Researcher: Which surface of the target does the binder cover?

Modeller: A mostly helical face, with adjoining loops, of an ArsR family transcriptional regulator from Verrucomicrobiota. All structures and binding outcomes here are computed predictions, and none comes from an assay.

Researcher: The target sequence is MRRAESSENLTEQDLVHVYECFCDLSRLRILNLLMASPLCVCHLEQIIGPPQAKISRHLAYLKSHRMVTTQRYQNWSIYRIEARHSDLMQMQLKCLQDCTNELKVFKSDLALLKGMKADVGWIAKFVDGKPFKVPAKGGCS

The binder, a nanobody, starts as QVQLVESGGALVQPGGSLRLSCAASGFFISLFPVRWYRQAPGKEREWVAGMTAQLNDKSYEDSVKGRFTISRDDARNTVYLQMNSLKPEDTAVYYCNVGSNGEYWGQGTQVTVSS

Structure prediction before any mutation:
Amino acid sequence: MRRAESSENLTEQDLVHVYECFCDLSRLRILNLLMASPLCVCHLEQIIGPPQAKISRHLAYLKSHRMVTTQRYQNWSIYRIEARHSDLMQMQLKCLQDCTNELKVFKSDLALLKGMKADVGWIAKFVDGKPFKVPAKGGCS
Amino acid sequence: QVQLVESGGALVQPGGSLRLSCAASGFFISLFPVRWYRQAPGKEREWVAGMTAQLNDKSYEDSVKGRFTISRDDARNTVYLQMNSLKPEDTAVYYCNVGSNGEYWGQGTQVTVSS
Repeated sequence: MRRAESSENLTEQDLVHVYECFCDLSRLRILNLLMASPLCVCHLEQIIGPPQAKISRHLAYLKSHRMVTTQRYQNWSIYRIEARHSDLMQMQLKCLQDCTNELKVFKSDLALLKGMKADVGWIAKFVDGKPFKVPAKGGCS
Repeated sequence: QVQLVESGGALVQPGGSLRLSCAASGFFISLFPVRWYRQAPGKEREWVAGMTAQLNDKSYEDSVKGRFTISRDDARNTVYLQMNSLKPEDTAVYYCNVGSNGEYWGQGTQVTVSS
């Protein structure tokens, strides 16, 4: 895997690594949720289930493969889908989106996320540079 | 190459309606949140409306709430802004914006509300 150096191009080996990212149900659930909204680890844990350390390991794996990126706000670590992708990567993400939209566990995950708007809605505003108010509950990372 | 092209801007009387379109090419808008911004003469660009990916949650700036409706047609790769009950203060160049970090911008379409 090409690392540290910026690369806008995918190699054949990079494509294999994308499929490795997809070959885990927890990682597919994480990617599906992050396509809908930027989120922190605790939000992902609330939807997918504990332990948070497993979620964090999957996020680190996805980040190392440039599938997701992170941004900090105070003690919050906010994850989102990597902003720029090659045409090939966009095709893979679109295919994933189409498949996950039709399968029960992914639809259930999105329904739970929709019910969490009071807890997570500020994150999208923060990412967009809009006025936001962090909920009174404690943060996560 | 990624492109966003806005259309539908026009001169319209107060109380009138317009529908703006933003056609995207070179990427799939279904993967990203979509937004409309506007910039009146001599003012900074301001956010007007947004719509999340997947969940299709819509949000609006207070002065347009109830009058403007954002929507998207992912199959046509297009974002819309339906603007009703237009007021002179709605006069601006309207910009389509797409991306997780808002990194893709169109060139804008002029809306003028004048009697």

Numbering is sequential along each chain, with no antibody scheme. Is there any binding benefit from the binder edit Tyr104 to Met?

Modeller: No predicted benefit, and no harm. Neither side chain holds a steady target contact from this CDR3 position. The template, our best design so far, keeps Tyr104.

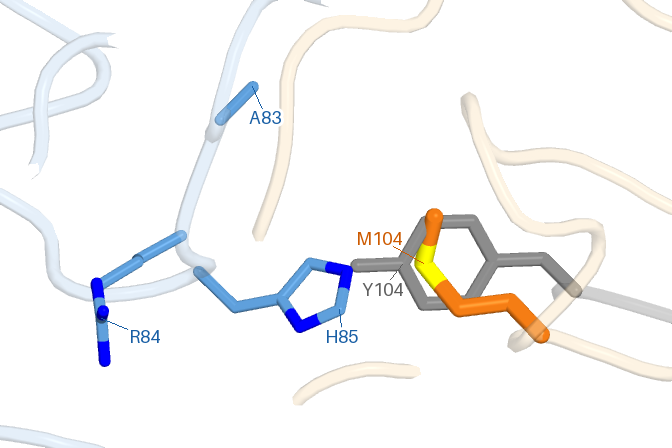
Tyr104 to Met near Ala83, Arg84 and His85, with the old side chain gray, the new one orange and target residues blue. In every panel, a dashed line is a polar contact in that particular model; the text counts only contacts that most of the models share.

Researcher: Do Phe28 to Tyr and Leu55 to Trp leave binding unchanged?

Modeller: No, predicted binding drops steeply, and the mutant has no reliable placement. In the template, Phe28 of CDR1 rests against the target's Gln90 and Lys94, while Leu55 of CDR2 nestles among its Ala36, Leu110, Leu113 and Lys114. Tryptophan may overfill that greasy patch, but either edit could be responsible.

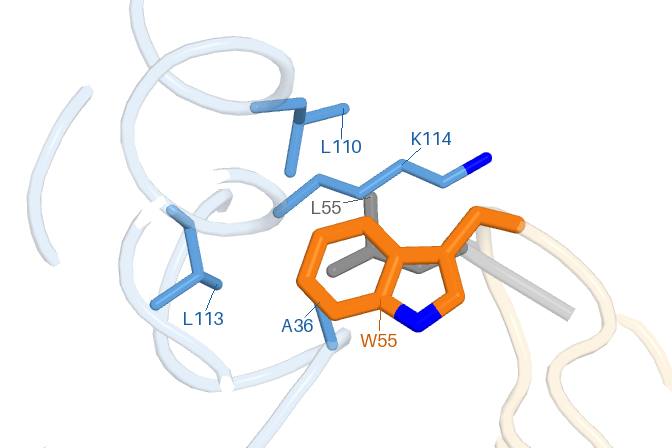
Leu55 to Trp, with the target's Ala36, Leu110, Leu113 and Lys114.

Researcher: Do Phe32 to Tyr and Arg35 to His bring about stronger binding?

Modeller: Yes, stronger binding is predicted, and this becomes the template. The contacts don't explain it. In CDR1, Tyr32 only grazes the target's Gln90, and His35 trades arginine's salt bridge to the target's Asp128 for faint contact with Asp128 and Lys130.

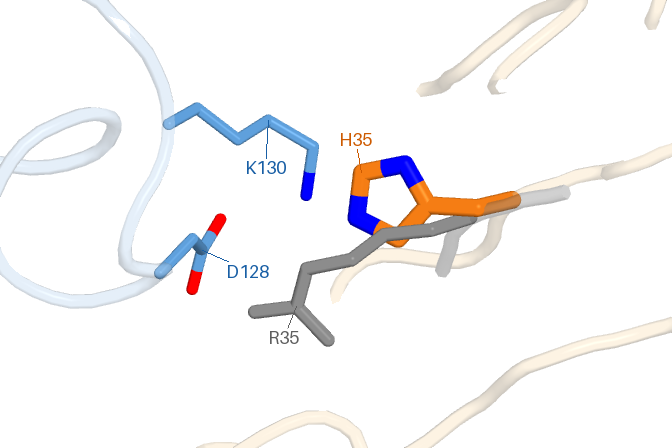
Arg35 to His, with the target's Asp128 and Lys130.

Researcher: Will Val34 to Met and Gln54 to Leu let the binder engage more strongly?

Modeller: No, less strongly in the model. Position 34 has no steady contact either way. Gln54 in CDR2 hydrogen-bonds to the target's Asn32 and Gln97, whereas leucine can only lie against its Met35, Ala36 and Gln97. Losing those bonds is a plausible cost, though Met34 could also disturb the binder itself.

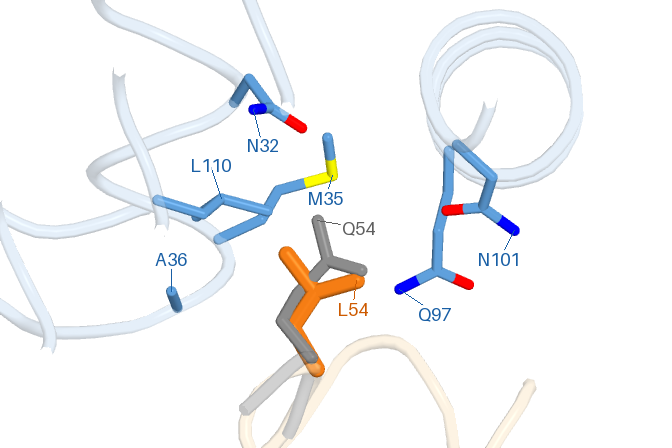
Gln54 to Leu, with the target's Asn32, Met35, Ala36 and Gln97.

Researcher: How do Ser30 to Asp and Tyr104 to Ala look for binding?

Modeller: Very poor: predicted binding deteriorates sharply, with no dependable pose. Ser30 in CDR1 hydrogen-bonds to the target's Gln97 through backbone and side chain, while Tyr104 merely brushes its His85. A charge may sit badly in the serine's place, but the edits aren't separated.

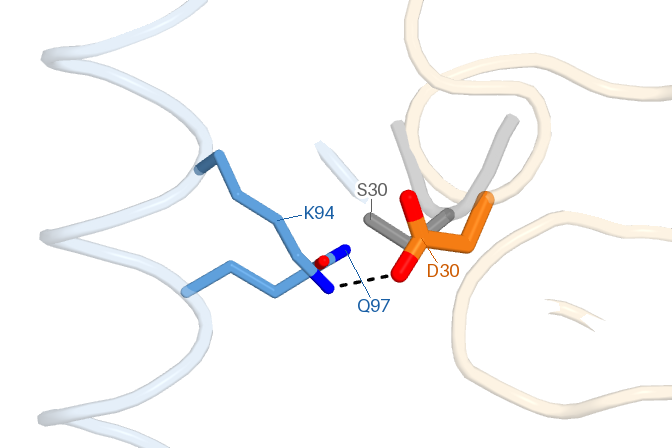
Ser30 to Asp, with the target's Lys94 and Gln97.

Researcher: Is the mutant with Phe28 to Thr and Ser100 to Gln worse than the template?

Modeller: Yes, far worse by prediction. Thr28 keeps the backbone hydrogen bond to the target's Gln90 and adds another, but loses the ring's packing against Gln90 and Lys94. Gln100 in CDR3 reaches the target's Arg80 as well as Ala83. The new contacts may not repay the missing ring.

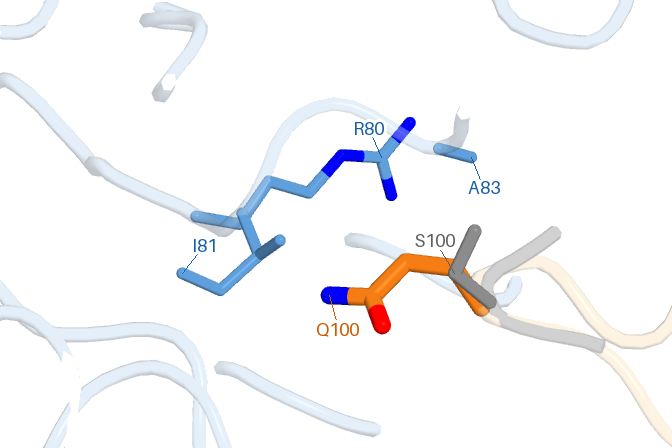
Ser100 to Gln, with the target's Arg80, Ile81 and Ala83.

Researcher: Any benefit from Phe28 to Trp with Gln54 to His?

Modeller: None. The pair is a severe predicted liability and leaves the docking uncertain. Bulkier rings replace both the phenylalanine against the target's Gln90 and Lys94 and the glutamine bonded to its Asn32 and Gln97. Either might fit badly.

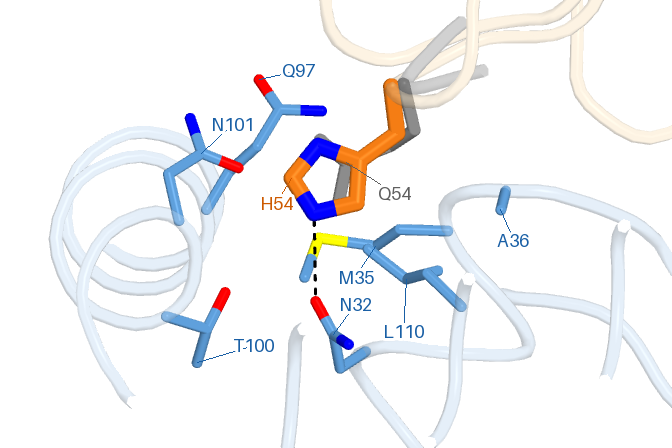
Gln54 to His, with the target's Asn32, Ala36 and Gln97.

Researcher: Does Ser100 to Asn leave binding unchanged?

Modeller: Yes, about unchanged in the prediction. Asn100 stays against the target's Ala83 and adds a backbone hydrogen bond to its Arg80. The small amide seems tolerated, but the template keeps serine.

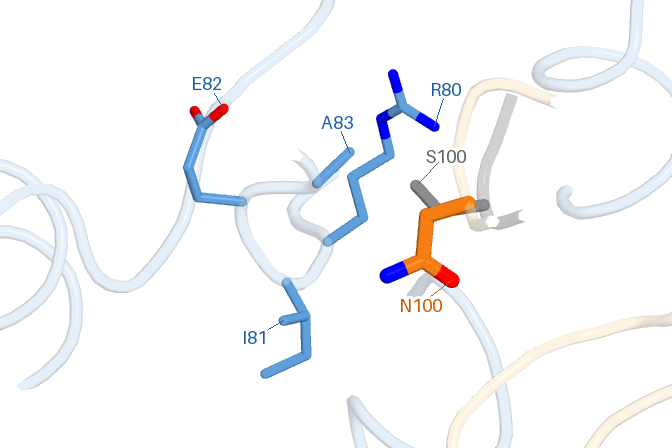
Ser100 to Asn, with the target's Arg80 and Ala83.

Researcher: Do Tyr32 to His and Leu55 to Tyr give stronger binding?

Modeller: No, modelled binding weakens greatly, and no convincing complex emerges. Tyr32 only skims the target's Gln90, whereas Leu55 fills the patch by its Ala36 and Leu113. I suspect the aromatic ring at 55, without being able to clear His32.

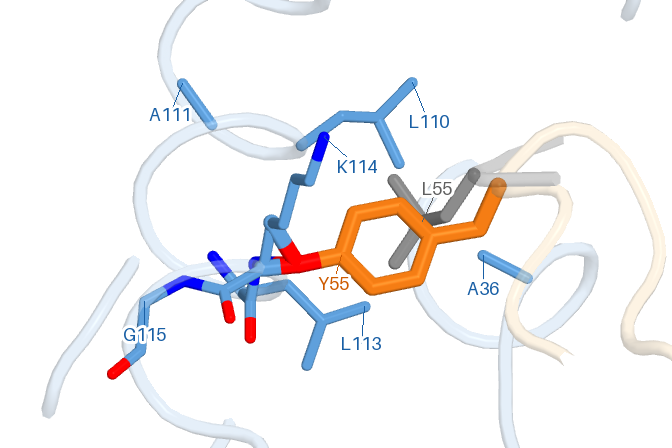
Leu55 to Tyr, with the target's Ala36, Leu110, Leu113 and Lys114.

Researcher: Will Ser30 to Tyr and Leu55 to Val strengthen engagement?

Modeller: No, it's predicted to be far weaker, with no trustworthy pose. Tyrosine may crowd the target's Gln97 where serine bonded neatly, and valine may be too short for the patch that leucine filled.

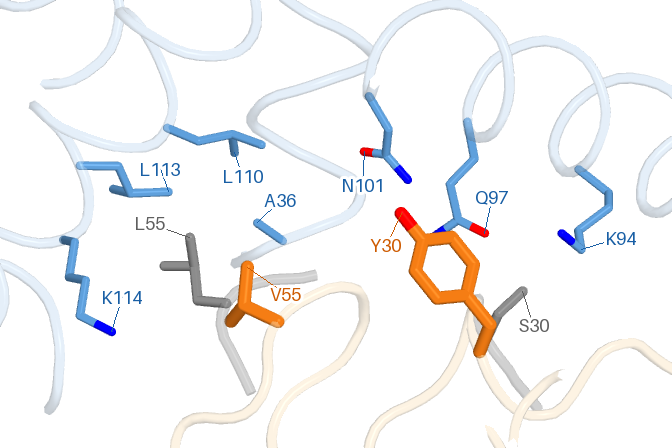
Leu55 to Val and Ser30 to Tyr, laid onto the earlier design's pose, with the target's Ala36, Gln97 and Leu113.

Researcher: How does Asp57 to Trp look?

Modeller: Promising: predicted binding improves, and the template takes it. Aspartate at this CDR2 position scarcely reaches the target's Lys117. Tryptophan spreads across its Lys114, Lys117, Val120, Gly121 and Ala124. A broad ring suits lysine's carbon chain and small nonpolar residues, which probably outweighs losing the binder's Gln54 bond to Gln97 and Leu55 contact with Leu110.

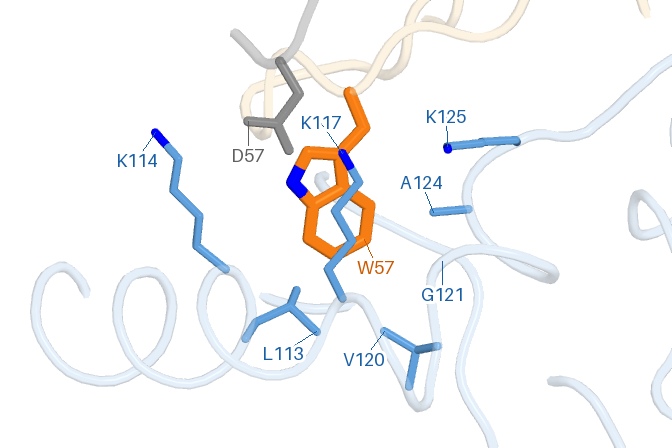
Asp57 to Trp, with the target's Lys114, Lys117, Val120, Gly121 and Ala124.

Researcher: Is the Phe27 to Leu mutant worse than the template?

Modeller: No, they're predicted to be comparable. Both side chains sit at CDR1's fringe, just brushing the target's Gln90, so the ring seems dispensable. The template stays.

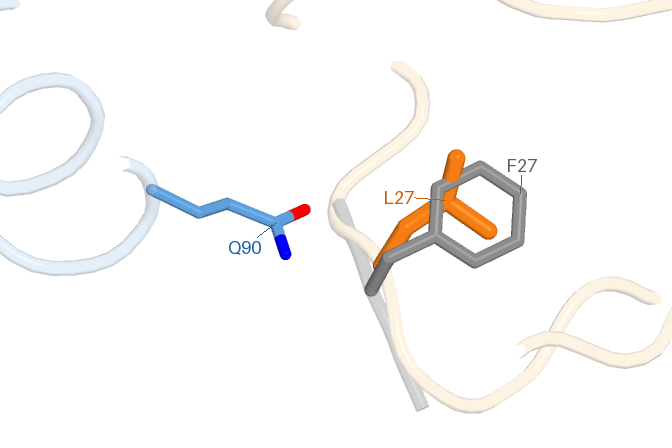
Phe27 to Leu, with the target's Gln90.

Researcher: Any benefit from Phe28 to Asn, Ser30 to Asn and Leu31 to Phe?

Modeller: None, they're a large predicted liability. The binder docks differently. Neither asparagine holds a steady contact, so the grip on the target's Lys94 and Gln97 goes. Where Leu31 lay against its Gln90 and Leu93, Phe31 only grazes its Gly49 and Pro50. These CDR1 residues may together set the binder's orientation.

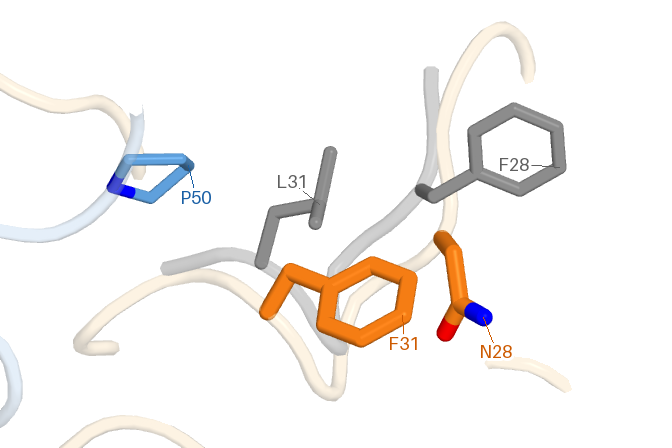
Leu31 to Phe and Phe28 to Asn, with the old binder laid onto the new pose, and the target's Pro50.

Researcher: Do Leu55 to Ile and Ser100 to Asn leave binding unchanged?

Modeller: No, computed binding goes up, and both enter the template. Ile55 keeps leucine's contacts with the target's Ala36, Leu113 and Lys114. Asn100 keeps the backbone bond to its Arg80 but leaves Ala83. Elsewhere, the binder's Leu31 regains the target's Gln97, and framework Tyr37 bonds to the backbone of its Asp128. Asn100 alone was neutral on an earlier template, which hints at isoleucine's shape without proving it.

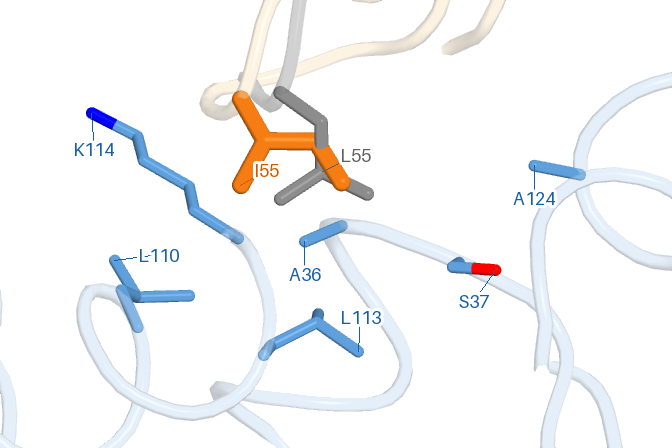
Leu55 to Ile, with the target's Ala36, Leu113 and Lys114.

Researcher: Do Trp57 to Asp and Asn101 to Gly bring stronger binding?

Modeller: No, predicted binding weakens. Asp57 keeps only the target's Lys117 from tryptophan's broad footprint. Gly101 in CDR3 gives up a hydrogen bond to its Arg80 and contact with Ala83. The decline fits tryptophan's earlier gain, though glycine's share is unknown.

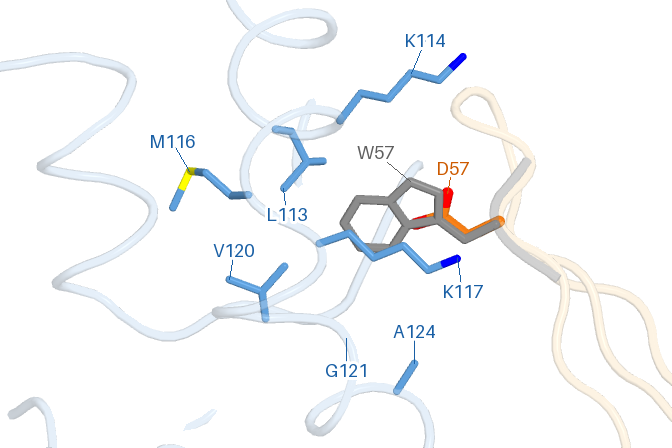
Trp57 to Asp, with the target's Lys114, Lys117, Val120 and Ala124.

Researcher: Will Phe27 to Leu, Pro33 to Leu and Asn101 to Gly let the binder engage more strongly?

Modeller: Yes, more strongly by prediction, making this the template. Pro33 in CDR1 had no steady contact, but Leu33 reaches the target's nonpolar Pro38, Ala124 and Phe126. Leu27 stays peripheral, and Gly101 again forfeits the bond to Arg80. The pose shifts, bringing the binder's Leu31 onto the target's Met35 and Tyr32 onto its Ala83, while Tyr37 releases Asp128. Leu33 is the likeliest contributor, but it isn't tested alone.

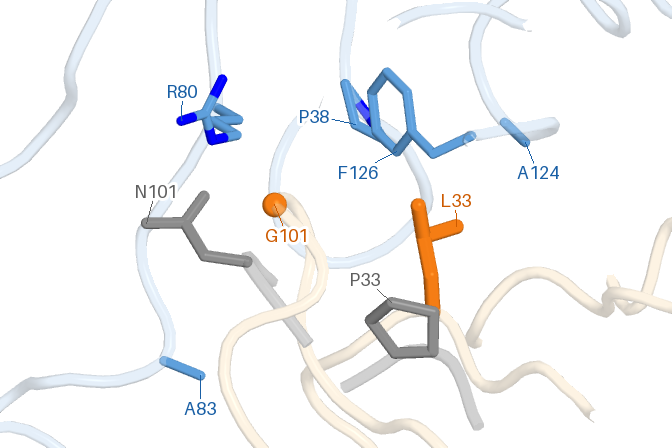
Asn101 to Gly and Pro33 to Leu, with the target's Pro38, Arg80, Ala124 and Phe126.

Researcher: How do Tyr32 to Ser and Leu33 to Tyr look?

Modeller: Very poor, with a large predicted loss. Ser32 loses tyrosine's contact with the target's Ala83 and hydrogen bond to its Gln90. Tyr33 bonds to the backbone of the target's Leu34 and lies against Ser37 and Pro38, but leaves Ala124 and Phe126. Both edits surrender packing, so both may contribute.

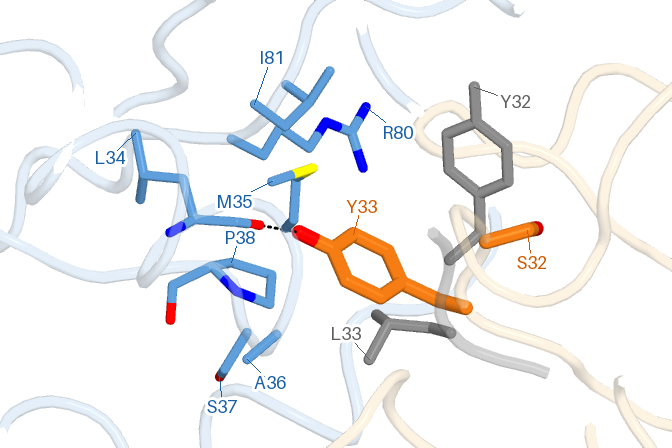
Leu33 to Tyr and Tyr32 to Ser, with the target's Leu34, Ser37 and Pro38.

Researcher: Which design is best overall?

Modeller: The template carrying Leu27, Tyr32, Leu33, His35, Ile55, Trp57, Asn100 and Gly101. It is predicted to bind far better than the start, with a confidently modelled interface.

Its sequence is QVQLVESGGALVQPGGSLRLSCAASGLFISLYLVHWYRQAPGKEREWVAGMTAQINWKSYEDSVKGRFTISRDDARNTVYLQMNSLKPEDTAVYYCNVGNGGEYWGQGTQVTVSS

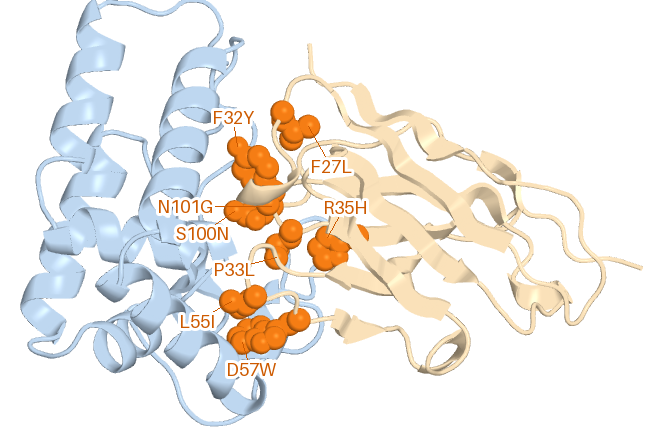
The final complex, with the target pale blue, the binder pale orange and side chains that differ from the start as orange spheres.

Researcher: What does this target want from a binder?

Modeller: The predictions favor nonpolar packing supported by a few hydrogen bonds. Against the target's helix from Gln90 to Gln97, they favor the binder's Phe28, a small polar Ser30, Leu31 and Tyr32. Leu33 suits the target's Pro38, Ala124 and Phe126.

In CDR2, they favor polar Gln54, which ends up bonded to the target's Asn101, and a mid-sized aliphatic residue at 55 by its Ala36 and Leu113. The clearest single gain is tryptophan at 57, along the target's helix around Lys117. CDR3 adds contacts from the target's Arg80 to Arg84, and the binder's Tyr37 and Trp47 meet its Lys125 to Val127.

They argue against aspartate at 57 and, from combined edits only, against aromatics or valine at 55, tyrosine at 33, and replacing Phe28, Ser30, Tyr32 or Gln54. Extra hydrogen bonds that come at the expense of packing tend to fare badly in these predictions.